Researcher: What surface does this nanobody cover on its target, a bacterial TIGR01741 family protein?

The target sequence: MTFEEKQSEMYNKIANEISGMIPVEWEKVYTIAYLDDEGGEVVFNYTKPGSDELNYYTDISRDYNISEKIFDDLWMNLYYLFMNLRDLFK

The starting nanobody: EVQLLESGGGEVQPGGSLRLSCAASGFAVSDYYMSWYRQAPGKQREWVSVIFPSGTILYAESVKGRFTISRDNAKNTLYLQMSSLRAEDTAVYYCAKEDFIRIRASLYWGQGTLVTVKP

Computed backbone of the complex, before any changes:
């Protein structure tokens, strides 16, 4: 598997994880990861079809009655996918 | 007081195996995201593997199929079984406790144990 194929696979895994965390139809997703030696932060926001209003990932568990423990595990999955993506560039 | 004490490092031939241990105190390993990281000389520290409180296990692509993370909740100990070792696996290996605080994952580290895979 070439570097470009590995990179594309990782982007697809991240997109799929985020899509699975948003329990409603969405149009655009904006995401960024801040990773350092002390840990990291992963953020994503999304828009619903026909709206430019940003919806924050921090509200998903409350707004859609998803268990915080389940959502935290999903976030940690996403966090480690970004860690794997970062390690491809090492 | 939280403590993480790694052990089991040493010198090994290519293709060999080692089992690393991380004895934890001050918290229960089953309650936290517990992970292994490594740092080779002159390189940045990189993630190796994690086990979730739920039991979900993830691996870095570079070690998938060769390394196995596990824990013994009764002994409050995290393990990393390493096999098919390569020269590029030479590093100081760190056990880490990862806290998730709503917006940020934060790490608490052990002292590390050196693994040397001879050329």
């Amino acid at each position: 598997m070439t570097f470009e194929e590995k990179q594309s696979e990782m982007y697809n895994k991240i997109a799929n994880e985020i899509s699975g965390m948003i329990p409603v139809e969405w149009e655009k997703v904006y995401t960024i990861a801040y990773l350092d030696d002390e840990g990291g932060e992963v953020v994503f926001n999304y828009t619903k079809p026909g709206s430019d209003e940003l919806n924050y990932y921090t509200d998903i568990s409350r707004d859609y009655n998803i268990s915080e423990k389940i959502f935290d595990d999903l976030w940690m999955n996403l966090y480690y996918l970004f860690m794997n993506l970062r390690d491809l560039f090492k | 007081e939280v403590q993480l004490l790694e052990s089991g490092g040493g010198e090994v031939q290519p293709g060999g195996s080692l089992r690393l241990s991380c004895a934890a105190s001050g918290f229960a390993v089953s309650d936290y995201y517990m992970s292994w990281y490594r740092q080779a000389p002159g390189k940045q520290r990189e993630w190796v593997s994690v086990i979730f409180p739920s039991g979900t296990i993830l691996y870095a692509e570079s070690v998938k199929g060769r390394f196995t993370i596990s824990r013994d909740n009764a002994k409050n100990t995290l393990y990393l079984q390493m096999s098919s070792l390569r020269a590029e696996d030479t590093a100081v290996y760190y056990c880490a406790k990862e806290d998730f605080i709503r917006i940020r994952a934060s790490l608490y580290w052990g002292q590390g144990t050196l693994v040397t895979v001879k050329p």

Modeller: A mostly helical face, where target Trp75, Met76, Tyr79, Tyr80 and Met83 form a hydrophobic patch, flanked by Asp72, Asp73 and an acidic stretch from Asp36 to Glu41. Every structure and outcome here is computed, not measured.

Researcher: The best design so far is our template. In its CDR2, Phe52 touches target Asp73, Met76, Asn77 and Tyr80. In CDR3, Ala105 meets target Trp75 and Tyr79 and shares a backbone hydrogen bond with Gly40. Is Phe52Asp + Ala105Asp a gain, loss or wash?

Modeller: A large predicted loss, with no reliable binding pose. Both changes probably put negative charge against hydrophobic parts of an already acidic surface.

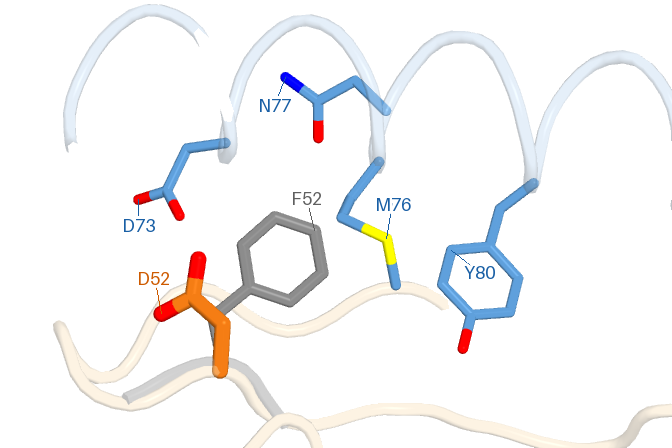
Phe52Asp overlaid on the template's pose, with the old side chain gray, the new one orange, and target Asp73, Met76, Asn77 and Tyr80 blue. Each close-up shows one of several predicted models, with close polar atoms joined by dashes; the discussion ignores those that don't recur across predictions.

Researcher: CDR3's Glu98 hydrogen-bonds to target Tyr80. Does Glu98Val help, hurt or do neither?

Modeller: It is predicted to help, and becomes the template. Val98 trades that bond for packing against target Met76, which likely prefers a nonpolar neighbour to a carboxylate.

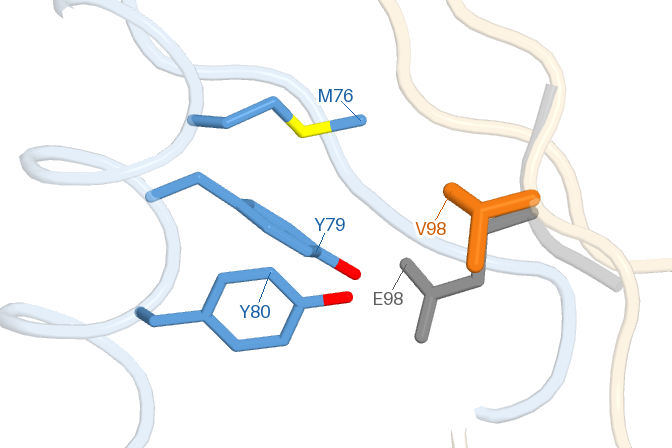
Glu98Val beside target Met76, Tyr79 and Tyr80.

Researcher: Val98Pro replaces that contact with target Met76. Is complex formation favoured or disfavoured?

Modeller: Strongly disfavoured in the prediction, which finds no dependable pose. Proline restricts the backbone and may distort the base of CDR3. Val98 stays.

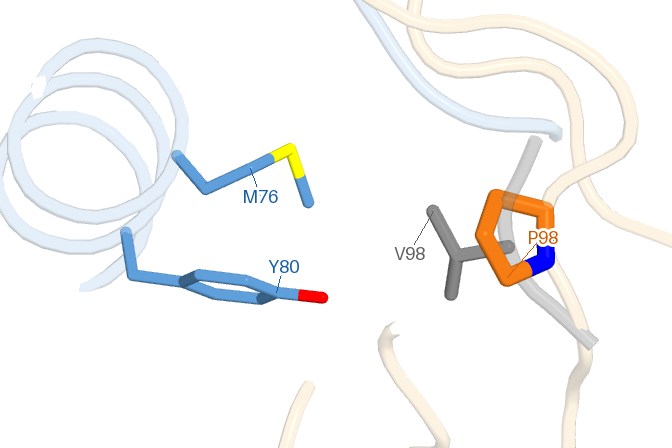
Val98Pro beside target Met76 and Tyr80.

Researcher: CDR2's Val50 rests on target Tyr80, and Ala105 on target Trp75 and Tyr79. Quick check on Val50Trp + Ala105Ile: gain, loss or wash?

Modeller: A large computed loss. Trp50 reaches target Met76 and Tyr79, and Ile105 adds target Gly39, but binder Phe52 loses target Asn77 and Tyr80, and framework Tyr37 loses target Met83. The added bulk may displace its neighbours.

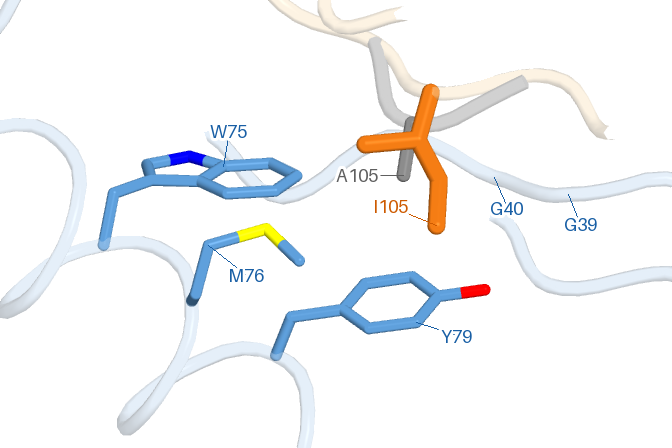
Ala105Ile among target Gly39, Gly40, Trp75, Met76 and Tyr79.

Researcher: Rate Val50Glu + Phe100Val, given Val50 on target Tyr80 and CDR3's Phe100 on target Asp72 and Trp75.

Modeller: It hurts predicted binding badly. Binder Glu50 and Ser35 hydrogen-bond to target Tyr80, and Val100 touches target Trp75 and Met76. However, binder Phe52 leaves Tyr80, and CDR3 loses packing on target Gly39 and Gly40. The new bonds apparently cannot compensate.

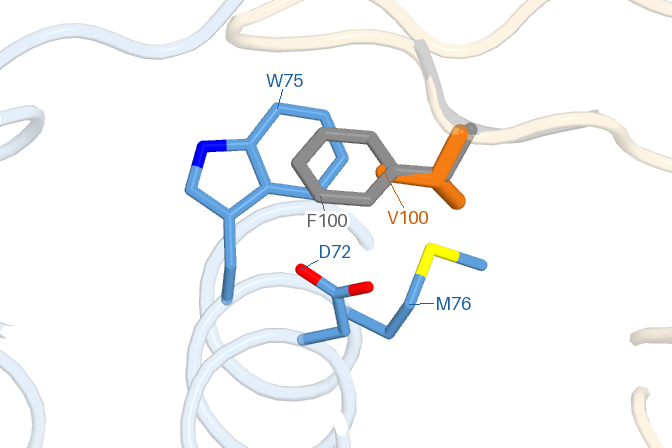
Phe100Val beside target Asp72, Trp75 and Met76.

Researcher: CDR3's Arg104 forms salt bridges with target Asp36 and Glu41 and lies against Gly40. Does Arg104Thr favour or disfavour the complex?

Modeller: It is predicted to disfavour it heavily, and no convincing pose emerges. Threonine presumably lacks the reach and charge that suit this acidic stretch.

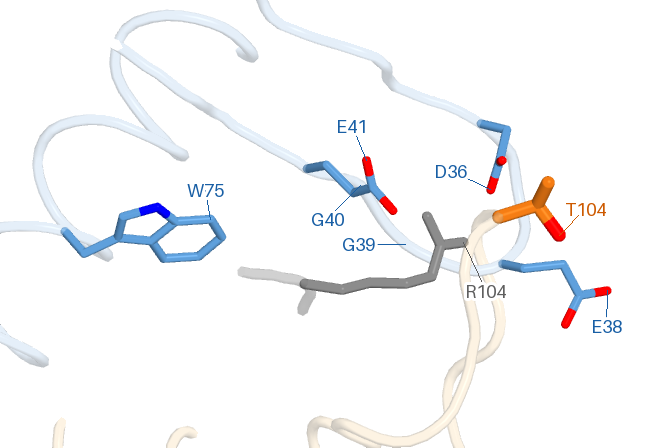
Arg104Thr overlaid on the template's pose, near target Asp36, Gly40 and Glu41.

Researcher: CDR1's Tyr33 hydrogen-bonds to target Asp73 and, like Phe52, touches target Met76. Is Tyr33Leu + Phe52Leu a gain, loss or wash?

Modeller: A large predicted loss, leaving the binder's placement uncertain. Leucine cannot supply that hydrogen bond, and may cover the helix less well than flat rings do.

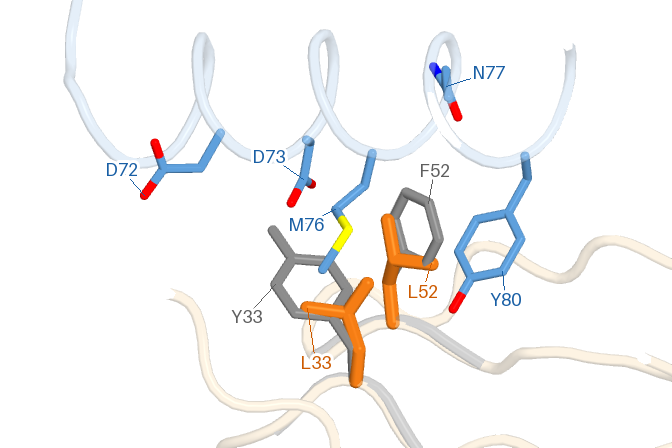
Tyr33Leu + Phe52Leu overlaid on the template's pose, near target Asp73, Met76, Asn77 and Tyr80.

Researcher: Binder Tyr33 and Val98 both lean on target Met76. Is Tyr33Trp + Val98Lys helpful, harmful or neutral?

Modeller: Very harmful, as modelled, with no trustworthy pose. Either a larger ring or a charge beside the methionine could be responsible.

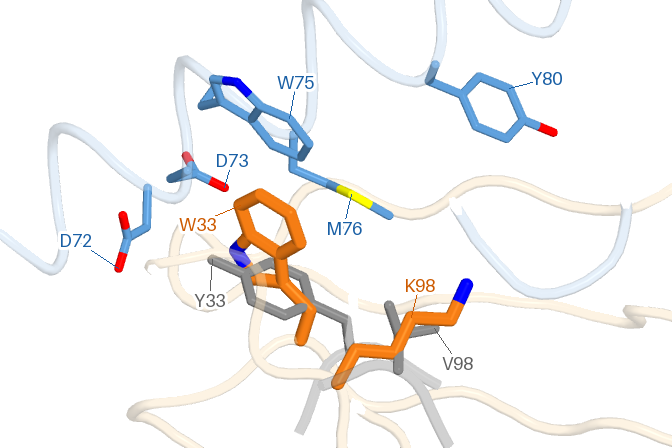
Tyr33Trp + Val98Lys near target Asp73, Trp75, Met76 and Tyr80.

Researcher: Is the complex favoured or disfavoured by Val50Trp alone, at the contact with target Tyr80?

Modeller: Strongly disfavoured, with no settled pose predicted. The space seems too small for tryptophan. This change could account for the earlier result with Ala105Ile, whose own effect remains unknown.

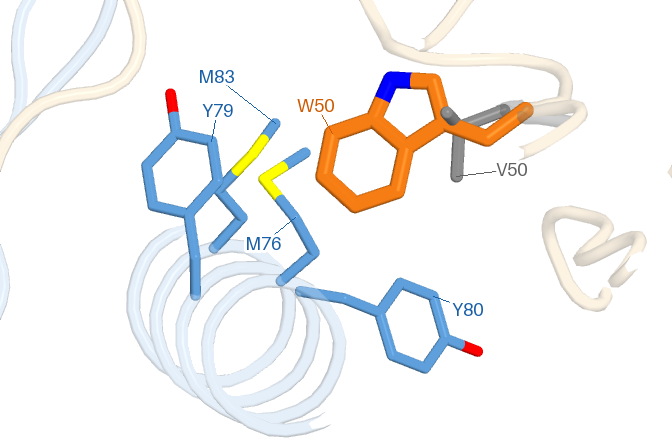
Val50Trp near target Met76, Tyr79, Tyr80 and Met83.

Researcher: CDR2's Pro53 has no consistent contact, while Arg104 pairs with target Asp36 and Glu41. Pro53Ile + Arg104His: gain, loss or wash?

Modeller: A predicted loss. Ile53 finds no lasting partner. His104 packs against target Gly40 and Glu41 and hydrogen-bonds to the Gly40 backbone, but the salt bridges go, probably because histidine is mostly uncharged. Removing the proline may also matter.

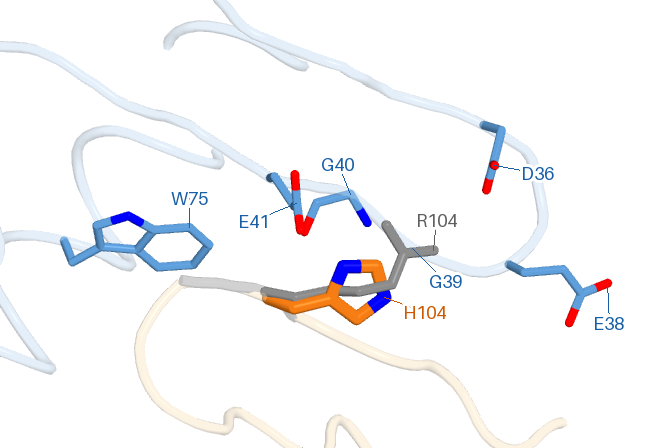
Arg104His near target Asp36, Gly40 and Glu41.

Researcher: In CDR2, Leu58 sits on target Tyr80 and Tyr59 grazes target Asn84. How does Leu58Pro + Tyr59Phe rate?

Modeller: Neutral in the prediction, so the template stays. Pro58 only brushes target Asn77, and Phe59 still grazes target Asn84. A new backbone hydrogen bond from framework Glu61 to that Asn84 may offset the lost packing.

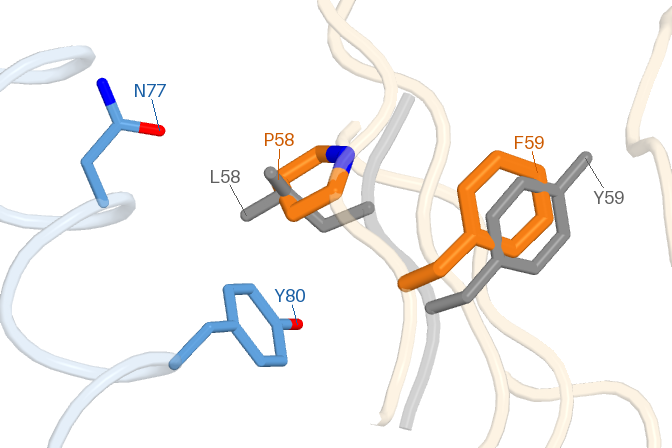
Leu58Pro + Tyr59Phe near target Asn77 and Tyr80.

Researcher: CDR3's Ile103 touches target Tyr57, and Ala105 target Trp75 and Tyr79. Does Ile103Leu + Ala105Val favour or disfavour binding?

Modeller: It favours predicted binding, and both changes enter the template. Leu103 reaches target Tyr57, Thr58, Phe71 and Trp75, while Val105 keeps its backbone bond and adds target Met76. Fuller hydrophobic packing seems to outweigh Arg104 losing target Asp36 and Gly40.

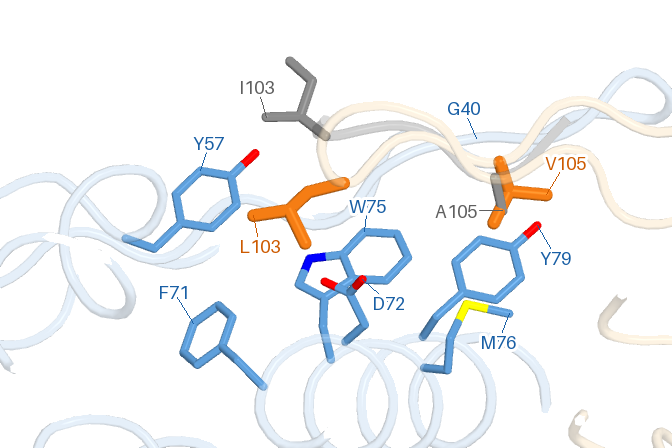
Ile103Leu + Ala105Val among target Tyr57, Phe71, Trp75, Met76 and Tyr79.

Researcher: Binder Tyr59 only skims target Asn84. Is Tyr59Thr a gain, loss or wash?

Modeller: A computed wash, and not kept. Thr59 makes no stable contact, which suggests a peripheral position. Elsewhere, framework Arg45 gains a backbone hydrogen bond to target Lys90, and binder Phe52 loses target Tyr80.

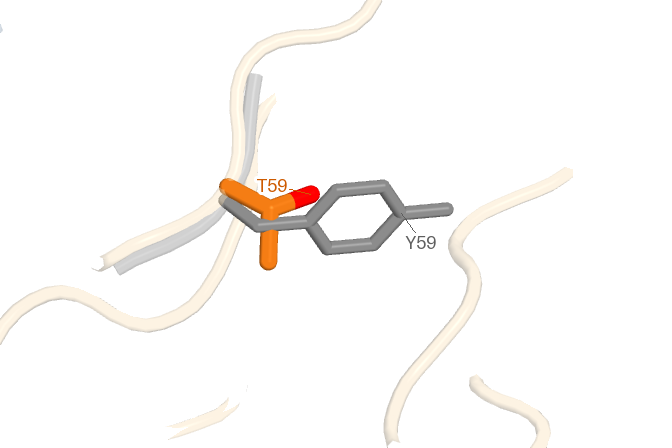
Tyr59Thr, with no target residue near enough to draw.

Researcher: Arg104 now pairs with target Glu41, and Val105 nestles against target Trp75, Met76 and Tyr79. Does Arg104Gln + Val105Ser help, hurt or do neither?

Modeller: It is predicted to hurt greatly. Gln104 makes only glancing contacts. Ser105 hydrogen-bonds to target Gly40 and Tyr79 but gives up Trp75 and Met76. Lost charge and lost hydrophobic cover are both plausible causes, and this step cannot separate them.

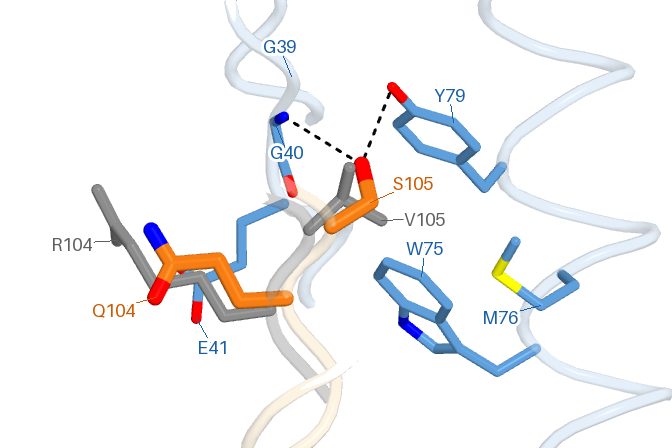
Arg104Gln + Val105Ser near target Gly40, Glu41, Trp75, Met76 and Tyr79.

Researcher: Phe52 spans target Asp73, Met76, Asn77 and Tyr80, and Phe100 covers target Asp72, Trp75 and Met76. Is the complex favoured or disfavoured by Phe52Ala + Phe100Trp?

Modeller: Strongly disfavoured, as computed. Ala52 has no regular contact, Trp100 misses target Trp75, and binder Ser54 loses its hydrogen bond to target Asp73. Alanine likely leaves a gap, and tryptophan may fit poorly.

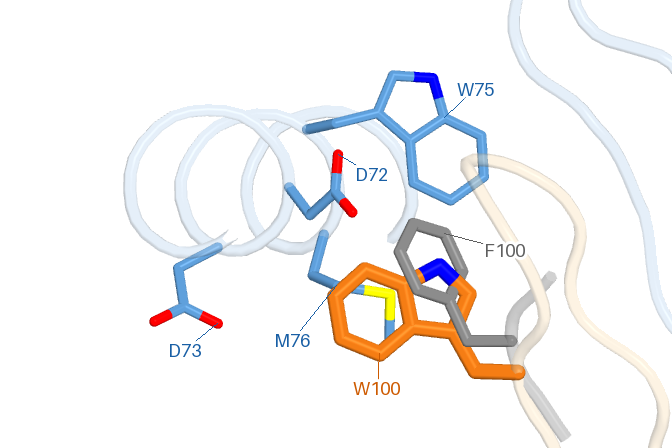
Phe100Trp beside target Asp72, Asp73, Trp75 and Met76.

Researcher: Leu103 contacts target Tyr57, Thr58, Phe71 and Trp75, while CDR3's Ser106 brushes target Glu38 and Gly39. Leu103Ile + Ser106Asp: gain, loss or wash?

Modeller: A predicted loss. Ile103 retains only target Tyr57, and Asp106 grazes target Glu38. Isoleucine's branching seems less suited to the aromatic cluster, and charge repulsion could contribute.

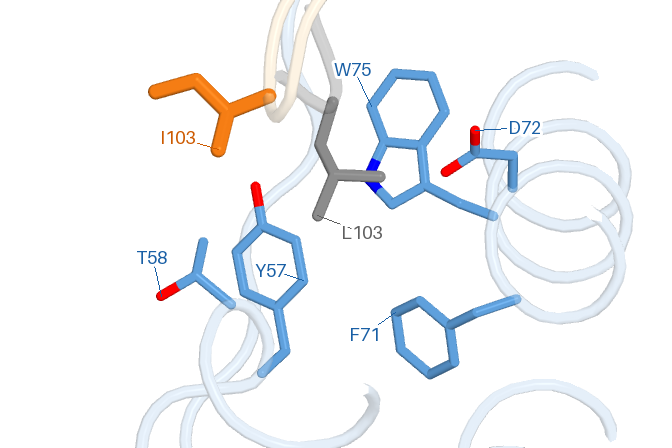
Leu103Ile near target Tyr57, Thr58, Phe71 and Trp75.

Researcher: Rate Phe52Tyr + Phe100Leu. The first ring touches target Asp73, Met76, Asn77 and Tyr80, the second Asp72, Trp75 and Met76.

Modeller: It helps in the prediction, and both changes are kept. Tyr52 still packs along the helix and adds hydrogen bonds to target Asn77 and the backbone of Met76 and Asn77. Leu100 keeps the same partners. The hydroxyl is a plausible reason, though neither change appears alone.

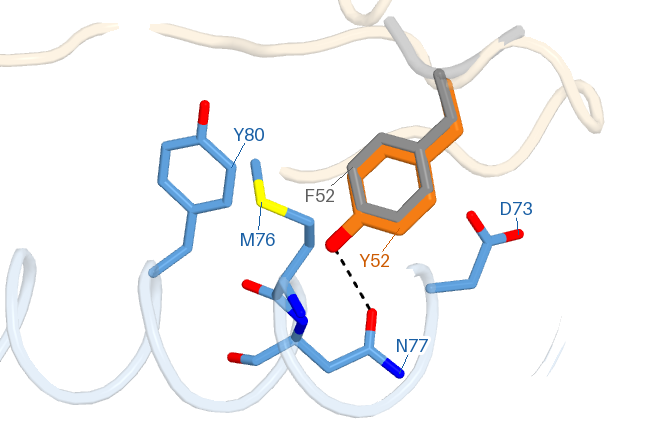
Phe52Tyr beside target Asp73, Met76, Asn77 and Tyr80.

Researcher: Which design is best overall?

Modeller: The one carrying Phe52Tyr + Glu98Val + Phe100Leu + Ile103Leu + Ala105Val. It is predicted to be far better than the start, with a confidently modelled interface.

Its sequence: EVQLLESGGGEVQPGGSLRLSCAASGFAVSDYYMSWYRQAPGKQREWVSVIYPSGTILYAESVKGRFTISRDNAKNTLYLQMSSLRAEDTAVYYCAKVDLIRLRVSLYWGQGTLVTVKP

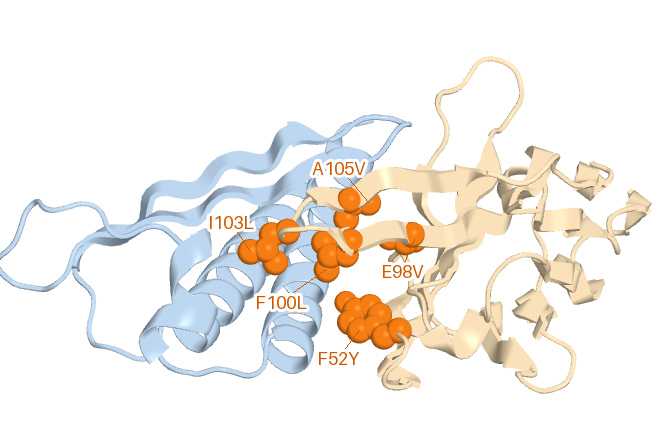
The whole final complex, with the target pale blue, the binder pale orange and side chains that differ from the start as orange spheres.

Researcher: What does this target want from a binder?

Modeller: The predictions favour moderately sized hydrophobic side chains in CDR3: Val98 at its base, and Leu100, Leu103 and Val105 around target Trp75. They also favour a long, positive side chain at binder position 104, facing target Glu41, while the backbones of binder Val105 and Leu107 bond to target Gly40 and Glu38.

Along the helix, they favour aromatic rings that can hydrogen-bond, with binder Tyr33 reaching target Asp73 and binder Tyr52 reaching target Asn77. Compact Val50 and framework Trp47 cover target Tyr80, while binder position 59 seems tolerant.

In the binder, they argue most directly against tryptophan at 50, proline at 98 and threonine at 104. Paired changes also suggest avoiding loss of the rings at 33 and 52, and charged or polar side chains at 50 and 105, even ones that add a hydrogen bond.